User: The target is a DUF5655 domain-containing protein from Bacillaceae.

Target sequence: MNEIFSQYRFKPTKETTKATEYEHIISRDIIYTQNTKGINIVLHPDTAESLRLVQKSGGPVHSTALSAYPKRLNGGKTPIHYGYSFKFQSEEELDQFLKWLDDLFCCR

Starting minibinder, 71 residues: SLEEKERRLEREIRELTVEFEGLEAQLGEAKASGASPGEVARLRRAAKAAYKELLAVKGDLYVVQQDMANQ

The predicted pose of the binder on its target:
Amino acid sequence: MNEIFSQYRFKPTKETTKATEYEHIISRDIIYTQNTKGINIVLHPDTAESLRLVQKSGGPVHSTALSAYPKRLNGGKTPIHYGYSFKFQSEEELDQFLKWLDDLFCCR
Amino acid sequence: SLEEKERRLEREIRELTVEFEGLEAQLGEAKASGASPGEVARLRRAAKAAYKELLAVKGDLYVVQQDMANQ
Repeated sequence: MNEIFSQYRFKPTKETTKATEYEHIISRDIIYTQNTKGINIVLHPDTAESLRLVQKSGGPVHSTALSAYPKRLNGGKTPIHYGYSFKFQSEEELDQFLKWLDDLFCCR
Repeated sequence: SLEEKERRLEREIRELTVEFEGLEAQLGEAKASGASPGEVARLRRAAKAAYKELLAVKGDLYVVQQDMANQ
């Protein structure tokens, strides 16, 4: 898992029981993987919105593990960190997505 | 067709990239030559708007390319 991320210049910066945080070494953009079934990426809300990917996502995810992301209310009275989840059917799909993100982030 | 959409979006990305890079160059020259704060602010806003549109079109292309792969 970390090897495919490092290939596209994402370094792990924090690991919790719920998620792994990766930072792009050029742009300093943060993405996450959640420790759930399947291959997934959680994107920053601003990134997902700017790329028009919100409607193509699996929806918002709220988690204290997304500590670098902004907070938003999720039915309770206390805001919780959130992002938008994307799932992949294979490591090849993940590879294509990370390559695309790397190209995008290096040109910011 | 999806192929037509892909080609149109690729063209738009090339055009927006040139526009954005041109605005960034103008902004850099304005700062280096000591242009007024108003002119610098105008160029910064224009560059930001071009970049926002560039990101949006890149996202649209990614979606089209995923749809083509799933045909």

Where does the binder sit?

Expert: It lies against a largely helical site, where the target's hydrophobic Leu51, Phe97, Trp100 and Leu104 are accompanied by positively charged Arg52, Lys56 and Arg108. All structures and changes in binding here are computed, with no measurement to confirm them.

The binder uses its second helix. Its Tyr51 rests against target Arg108, Leu55 against target Leu51, Lys58 against target Leu104, Tyr62 against target Phe97 and Trp100, and Val63 against target Lys56. Binder Ala56 forms a backbone hydrogen bond with target Ser50 and touches target Arg52, which makes a salt bridge with binder Asp60.

User: Call the best binder so far the parent sequence. What does the edit p.Leu23Lys do to it?

Expert: Binder Leu23, in the first helix, has no lasting contact with the target. Predicted binding is reduced, so the parent sequence stays. The candidate cannot be placed confidently on the target, and the contacts do not explain why.

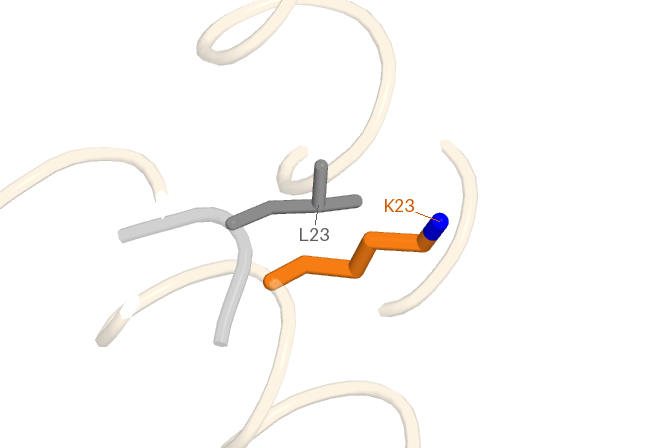
The edit p.Leu23Lys, with the old side chain gray and the new one orange; target residues, blue in these close-ups, are too distant to appear here. Throughout, dashed lines are the polar contacts of just the one model drawn; the description keeps to bonds found in a majority of the models.

User: What about p.Ile13Val?

Expert: Binder Ile13, also in the first helix, makes no steady target contact. The edit is expected to enhance affinity and is carried forward. Valine, a carbon smaller, does not engage the target either, so any benefit is presumably indirect.

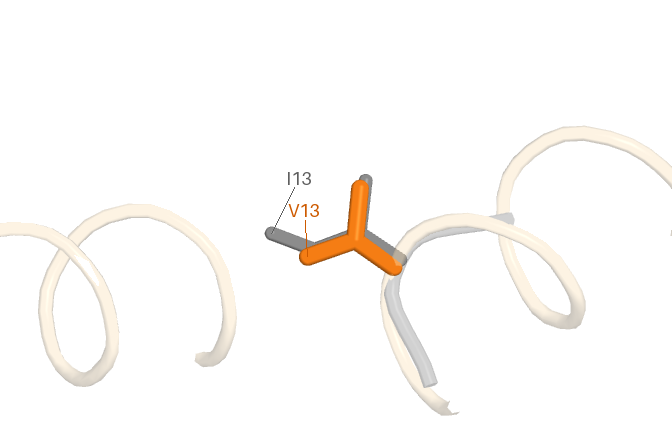
The edit p.Ile13Val, with no target residue near enough to draw.

User: And p.Leu55Tyr with p.Gly59Gln?

Expert: Binder Leu55 lies against target Leu51, while binder Gly59 grazes target Leu51 and Trp100. Predicted binding is much weaker, and both edits are dropped. No reliable pose emerges. Larger, more polar side chains may fit poorly against this hydrophobic patch, though either edit could be responsible.

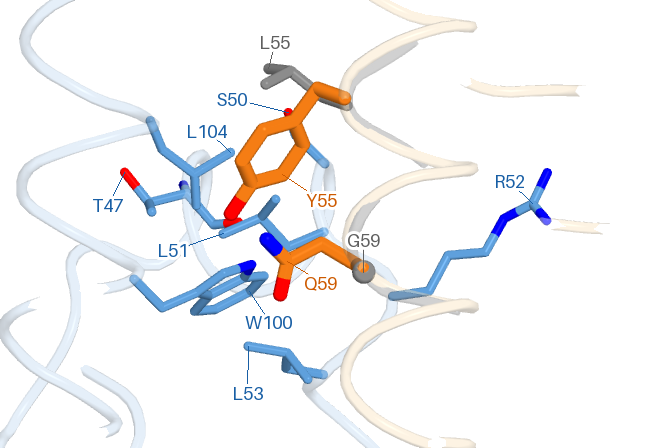
The edits p.Leu55Tyr and p.Gly59Gln, overlaid on the parent pose near target Ser50, Leu51, Arg52, Trp100 and Leu104.

User: How do p.Tyr51Phe, p.Leu55Met and p.Asp60Tyr fare together?

Expert: In the current parent sequence, Tyr51 only brushes target Leu104, Cys107 and Arg108. Binder Leu55 meets target Leu51, and binder Asp60 pairs with target Arg52. The combination is expected to reduce affinity greatly and is not kept. Its binding arrangement is uncertain. Losing the salt bridge's negative charge is a plausible cause, but that edit is not isolated.

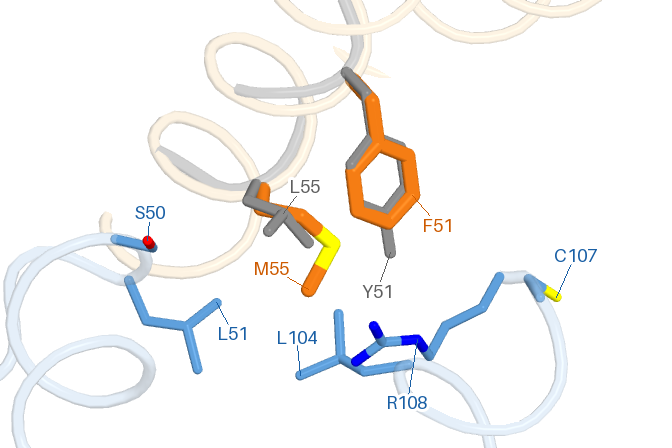
The edits p.Leu55Met and p.Tyr51Phe, overlaid on the parent pose near target Ser50, Leu51, Leu104, Cys107 and Arg108.

User: What happens with p.Gly59Ser and p.Asp60Ala?

Expert: Binder Gly59 lightly touches target Leu51 and Trp100, next to the bridge from binder Asp60 to target Arg52. Predicted binding is sharply reduced, and the parent sequence stands. The candidate has no dependable placement. Alanine cannot form a salt bridge, and even serine might crowd the space that glycine leaves.

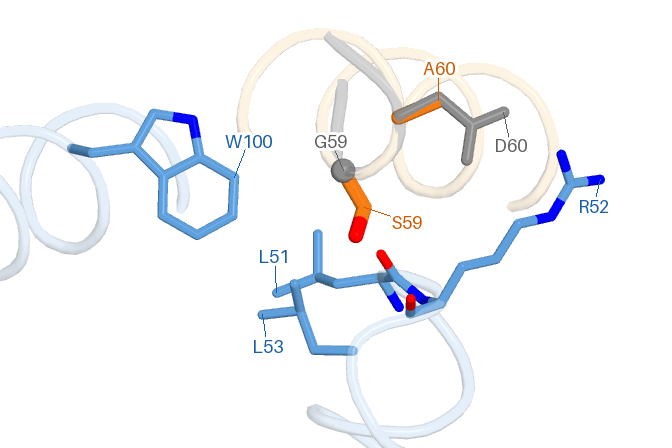
The edits p.Gly59Ser and p.Asp60Ala, overlaid on the parent pose near target Leu51, Arg52, Leu53 and Trp100.

User: And p.Ala56Gln with p.Asp60Met?

Expert: Both original binder residues contact target Arg52, and the alanine also hydrogen-bonds to the backbone of target Ser50. This candidate has far weaker predicted binding and is set aside. Its contacts cannot be assigned with confidence. Methionine removes the charge, while the longer glutamine may hinder the close approach of the backbones.

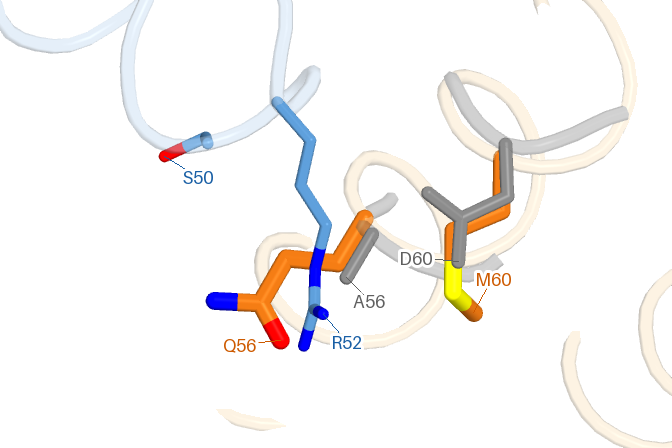
The edits p.Ala56Gln and p.Asp60Met, with target Ser50 and Arg52.

User: What about p.Glu53Gln and p.Tyr62Leu?

Expert: Binder Glu53 skims target Arg52, whereas binder Tyr62 sits against target Phe97 and Trp100. A large reduction in affinity is expected, so neither edit is retained. No convincing pose is found. Leucine is hydrophobic but may be a poor substitute for a flat ring against aromatic neighbours; the lost negative charge could also matter.

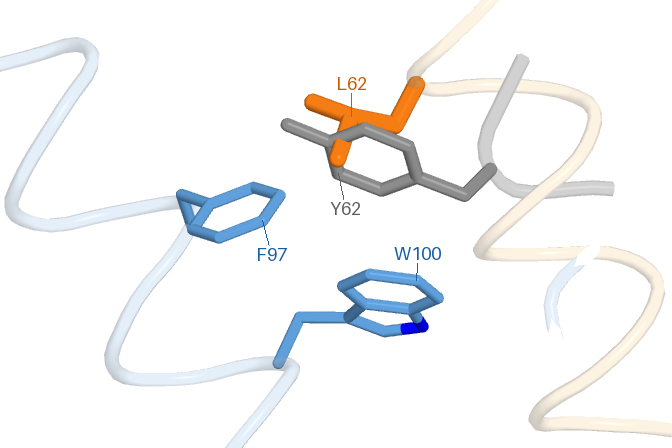
The edit p.Tyr62Leu, with target Phe97 and Trp100.

User: What do p.Ser33Ala and p.Arg44Glu do?

Expert: Binder Ser33, in the first helix, and Arg44, in the second, have no persistent target contacts. Predicted binding is essentially unchanged, and the parent sequence stays. Neither new residue engages the target. A salt bridge appears elsewhere, between binder Asp67 and target Lys56, without evident benefit.

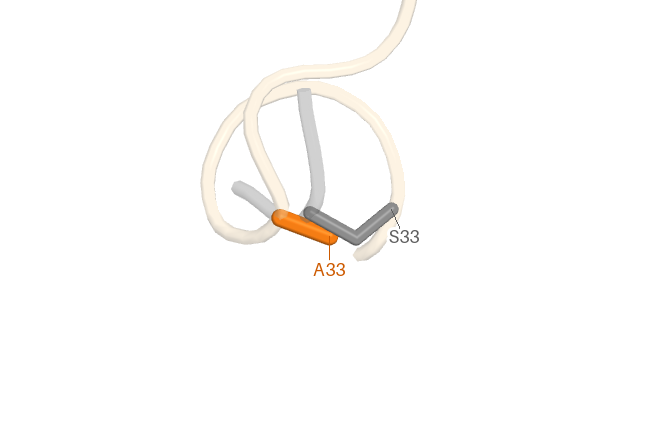
The edit p.Ser33Ala, with no target residue near enough to draw.

User: How about p.Glu53Asp with p.Gly59Phe?

Expert: The old contacts are marginal: binder Glu53 with target Arg52, and binder Gly59 with target Leu51 and Trp100. Predicted binding is greatly reduced, and the pair is discarded. The binder's position becomes uncertain. Since aspartate preserves the charge, crowding by the new ring seems the likelier cause, though the edits are not separated.

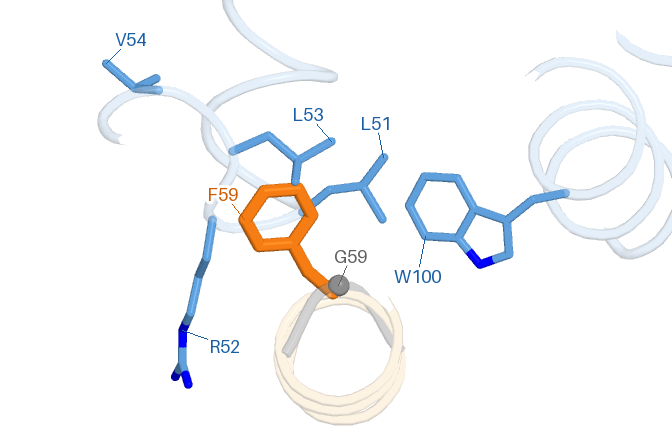
The edit p.Gly59Phe, overlaid on the parent pose near target Leu51, Arg52, Leu53, Val54 and Trp100.

User: And p.Tyr51Arg alone?

Expert: Binder Tyr51 has glancing contact with target Leu104, Cys107 and Arg108. Predicted binding is about the same, so the edit is not adopted. The new arginine lies near the likewise positive target Arg108. That this is tolerated suggests the tyrosine contributes little.

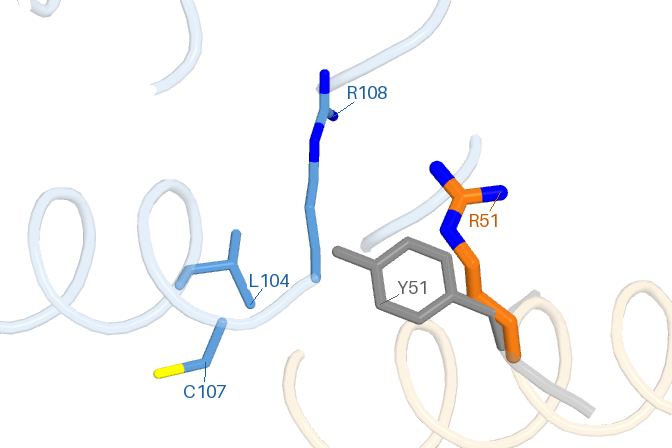
The edit p.Tyr51Arg, with target Leu104, Cys107 and Arg108.

User: What about p.Tyr51Met with p.Tyr62Val?

Expert: Binder Tyr51 grazes target Leu104, Cys107 and Arg108, and binder Tyr62 leans on target Phe97 and Trp100. These edits are expected to reduce affinity substantially and are dropped. There is no trustworthy pose. Because binder position 51 tolerates arginine, suspicion falls mainly on valine, which is probably too short to cover the target's aromatic pair.

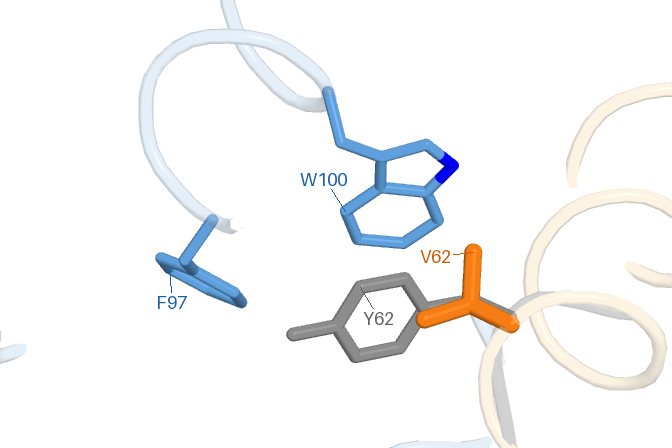
The edit p.Tyr62Val, overlaid on the parent pose near target Phe97 and Trp100.

User: And p.Tyr51Pro with p.Asp60Tyr?

Expert: Binder Tyr51 makes the same light contacts, and binder Asp60 bridges to target Arg52. Predicted binding is far weaker, leaving the parent sequence in place. The complex cannot be modelled confidently. Proline may distort the second helix, and tyrosine cannot replace the charge pairing.

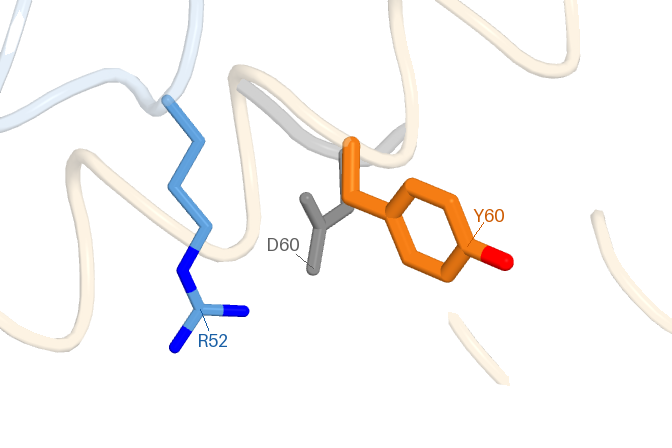
The edit p.Asp60Tyr, overlaid on the parent pose near target Arg52.

User: How does a candidate with p.Lys5Glu, p.Ala47Val and p.Leu55Met fare?

Expert: Binder Lys5 and Ala47, in the first and second helices respectively, lack steady target contacts; binder Leu55 rests on target Leu51. Predicted binding is much reduced, and none of the edits is kept. No clear pose results. Flexible methionine may fit less snugly than branched leucine, or valine may destabilize the helix.

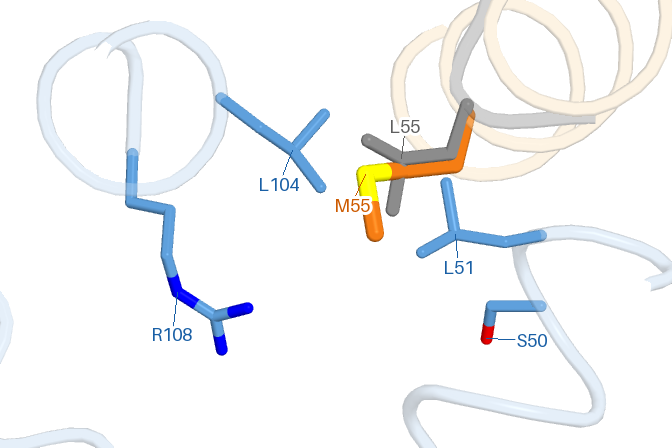
The edit p.Leu55Met, with target Ser50, Leu51, Leu104 and Arg108.

User: What about p.Lys48Asp with p.Tyr51Trp?

Expert: Binder Lys48 has no stable target contact, and binder Tyr51, a helical turn away, just reaches target Leu104, Cys107 and Arg108. Predicted binding is improved, and this candidate becomes the parent sequence.

Binder Asp48 now forms a salt bridge with target Arg108, while binder Trp51 lies against target Cys107 and Arg108. Binder Leu55 also gains contact with target Ser50. An opposite charge and a broader ring plausibly suit the arginine, although neither edit can be credited alone.

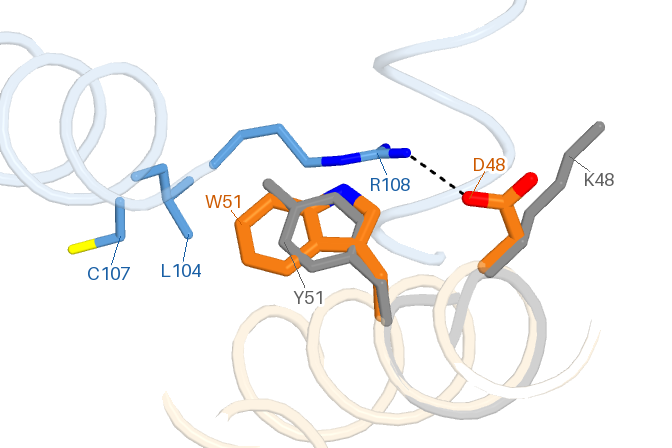
The edits p.Tyr51Trp and p.Lys48Asp, with target Leu104, Cys107 and Arg108.

User: And p.Glu10Gln, p.Leu23Lys and p.Lys52His?

Expert: Binder Glu10 and Leu23, in the first helix, and Lys52, in the second, make no sustained target contact. Predicted binding is stronger, so all three edits are carried forward.

Binder His52 brushes target Ser50, while the other new residues still lack steady contacts. Elsewhere, binder Glu24 gains a salt bridge to target Arg108, which may account for the improvement. Notably, p.Leu23Lys reduces predicted binding when made alone in the starting binder, so its effect either depends on context or is outweighed here.

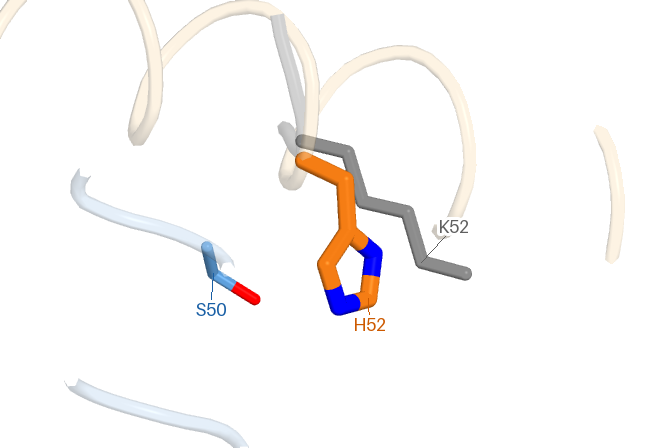
The edit p.Lys52His, with target Ser50.

User: What do p.Asp60Tyr and p.Val63Met do?

Expert: Binder Asp60 pairs with target Arg52, and binder Val63 nestles against target Lys56. The edits are expected to reduce affinity sharply and are not retained. The candidate lacks a reliable pose. Every candidate replacing this aspartate fares similarly, which suggests the salt bridge matters, though each carries other edits too.

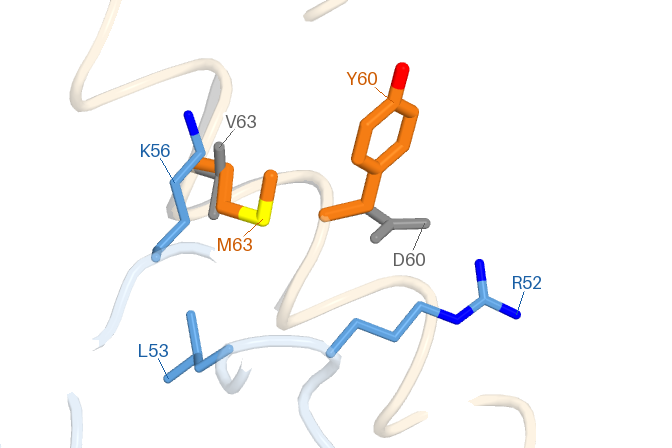
The edits p.Val63Met and p.Asp60Tyr, overlaid on the parent pose near target Arg52, Leu53 and Lys56.

User: How about p.Ala56Arg?

Expert: Binder Ala56 shares a backbone hydrogen bond with target Ser50 and touches target Arg52. Predicted binding is much weaker, so alanine stays.

The new arginine presses against target Arg52, bringing positive charges together. Binder Tyr62 gains contact with target Leu53, but binder Phe20 loses its packing against target Arg108, and binder Glu24 and Asp48 lose their salt bridges to it. Bulk and repulsion probably shift the binder enough to disrupt another part of the interface.

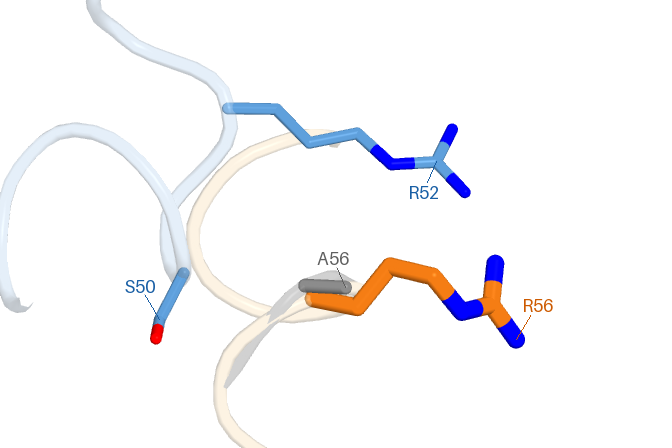
The edit p.Ala56Arg, with target Ser50 and Arg52.

User: Which design is best overall?

Expert: It is the one carrying p.Glu10Gln, p.Ile13Val, p.Leu23Lys, p.Lys48Asp, p.Tyr51Trp and p.Lys52His. Its predicted binding is far stronger than the starting binder's, and its interface is modelled with confidence.

Final sequence: SLEEKERRLQREVRELTVEFEGKEAQLGEAKASGASPGEVARLRRAADAAWHELLAVKGDLYVVQQDMANQ

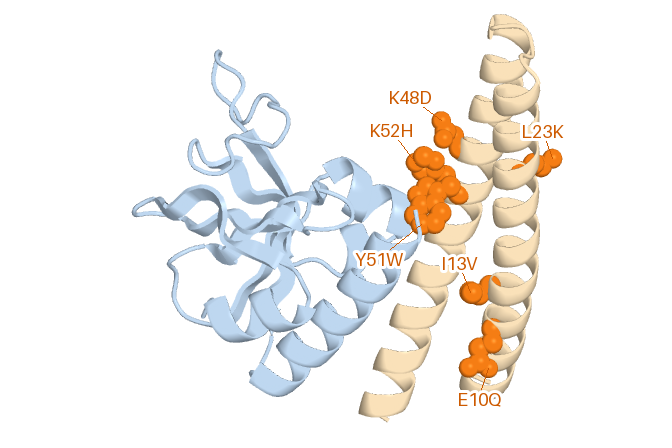
The whole final complex, with the target pale blue, the binder pale orange and side chains that differ from the start as orange spheres.

User: What does this target want from a binder?

Expert: The predictions favor acidic partners for the target's arginines: binder Asp60 for target Arg52, and binder Glu24 and Asp48 for target Arg108. They also favor aromatic rings, with binder Phe20 and Trp51 against target Arg108 and binder Tyr62 against target Phe97 and Trp100. Aliphatic side chains complete the modelled interface, with binder Leu55 on target Ser50, Leu51 and Leu104, and binder Val63 on target Lys56. Small residues appear preferable at binder Ala56 and Gly59.

The clearest thing to avoid is a large, positive side chain at binder position 56. Less certainly, because the evidence comes from combined edits, the predictions disfavor replacing the binder's Leu55, enlarging its Gly59, removing the charge of its Asp60 or giving up the ring of its Tyr62.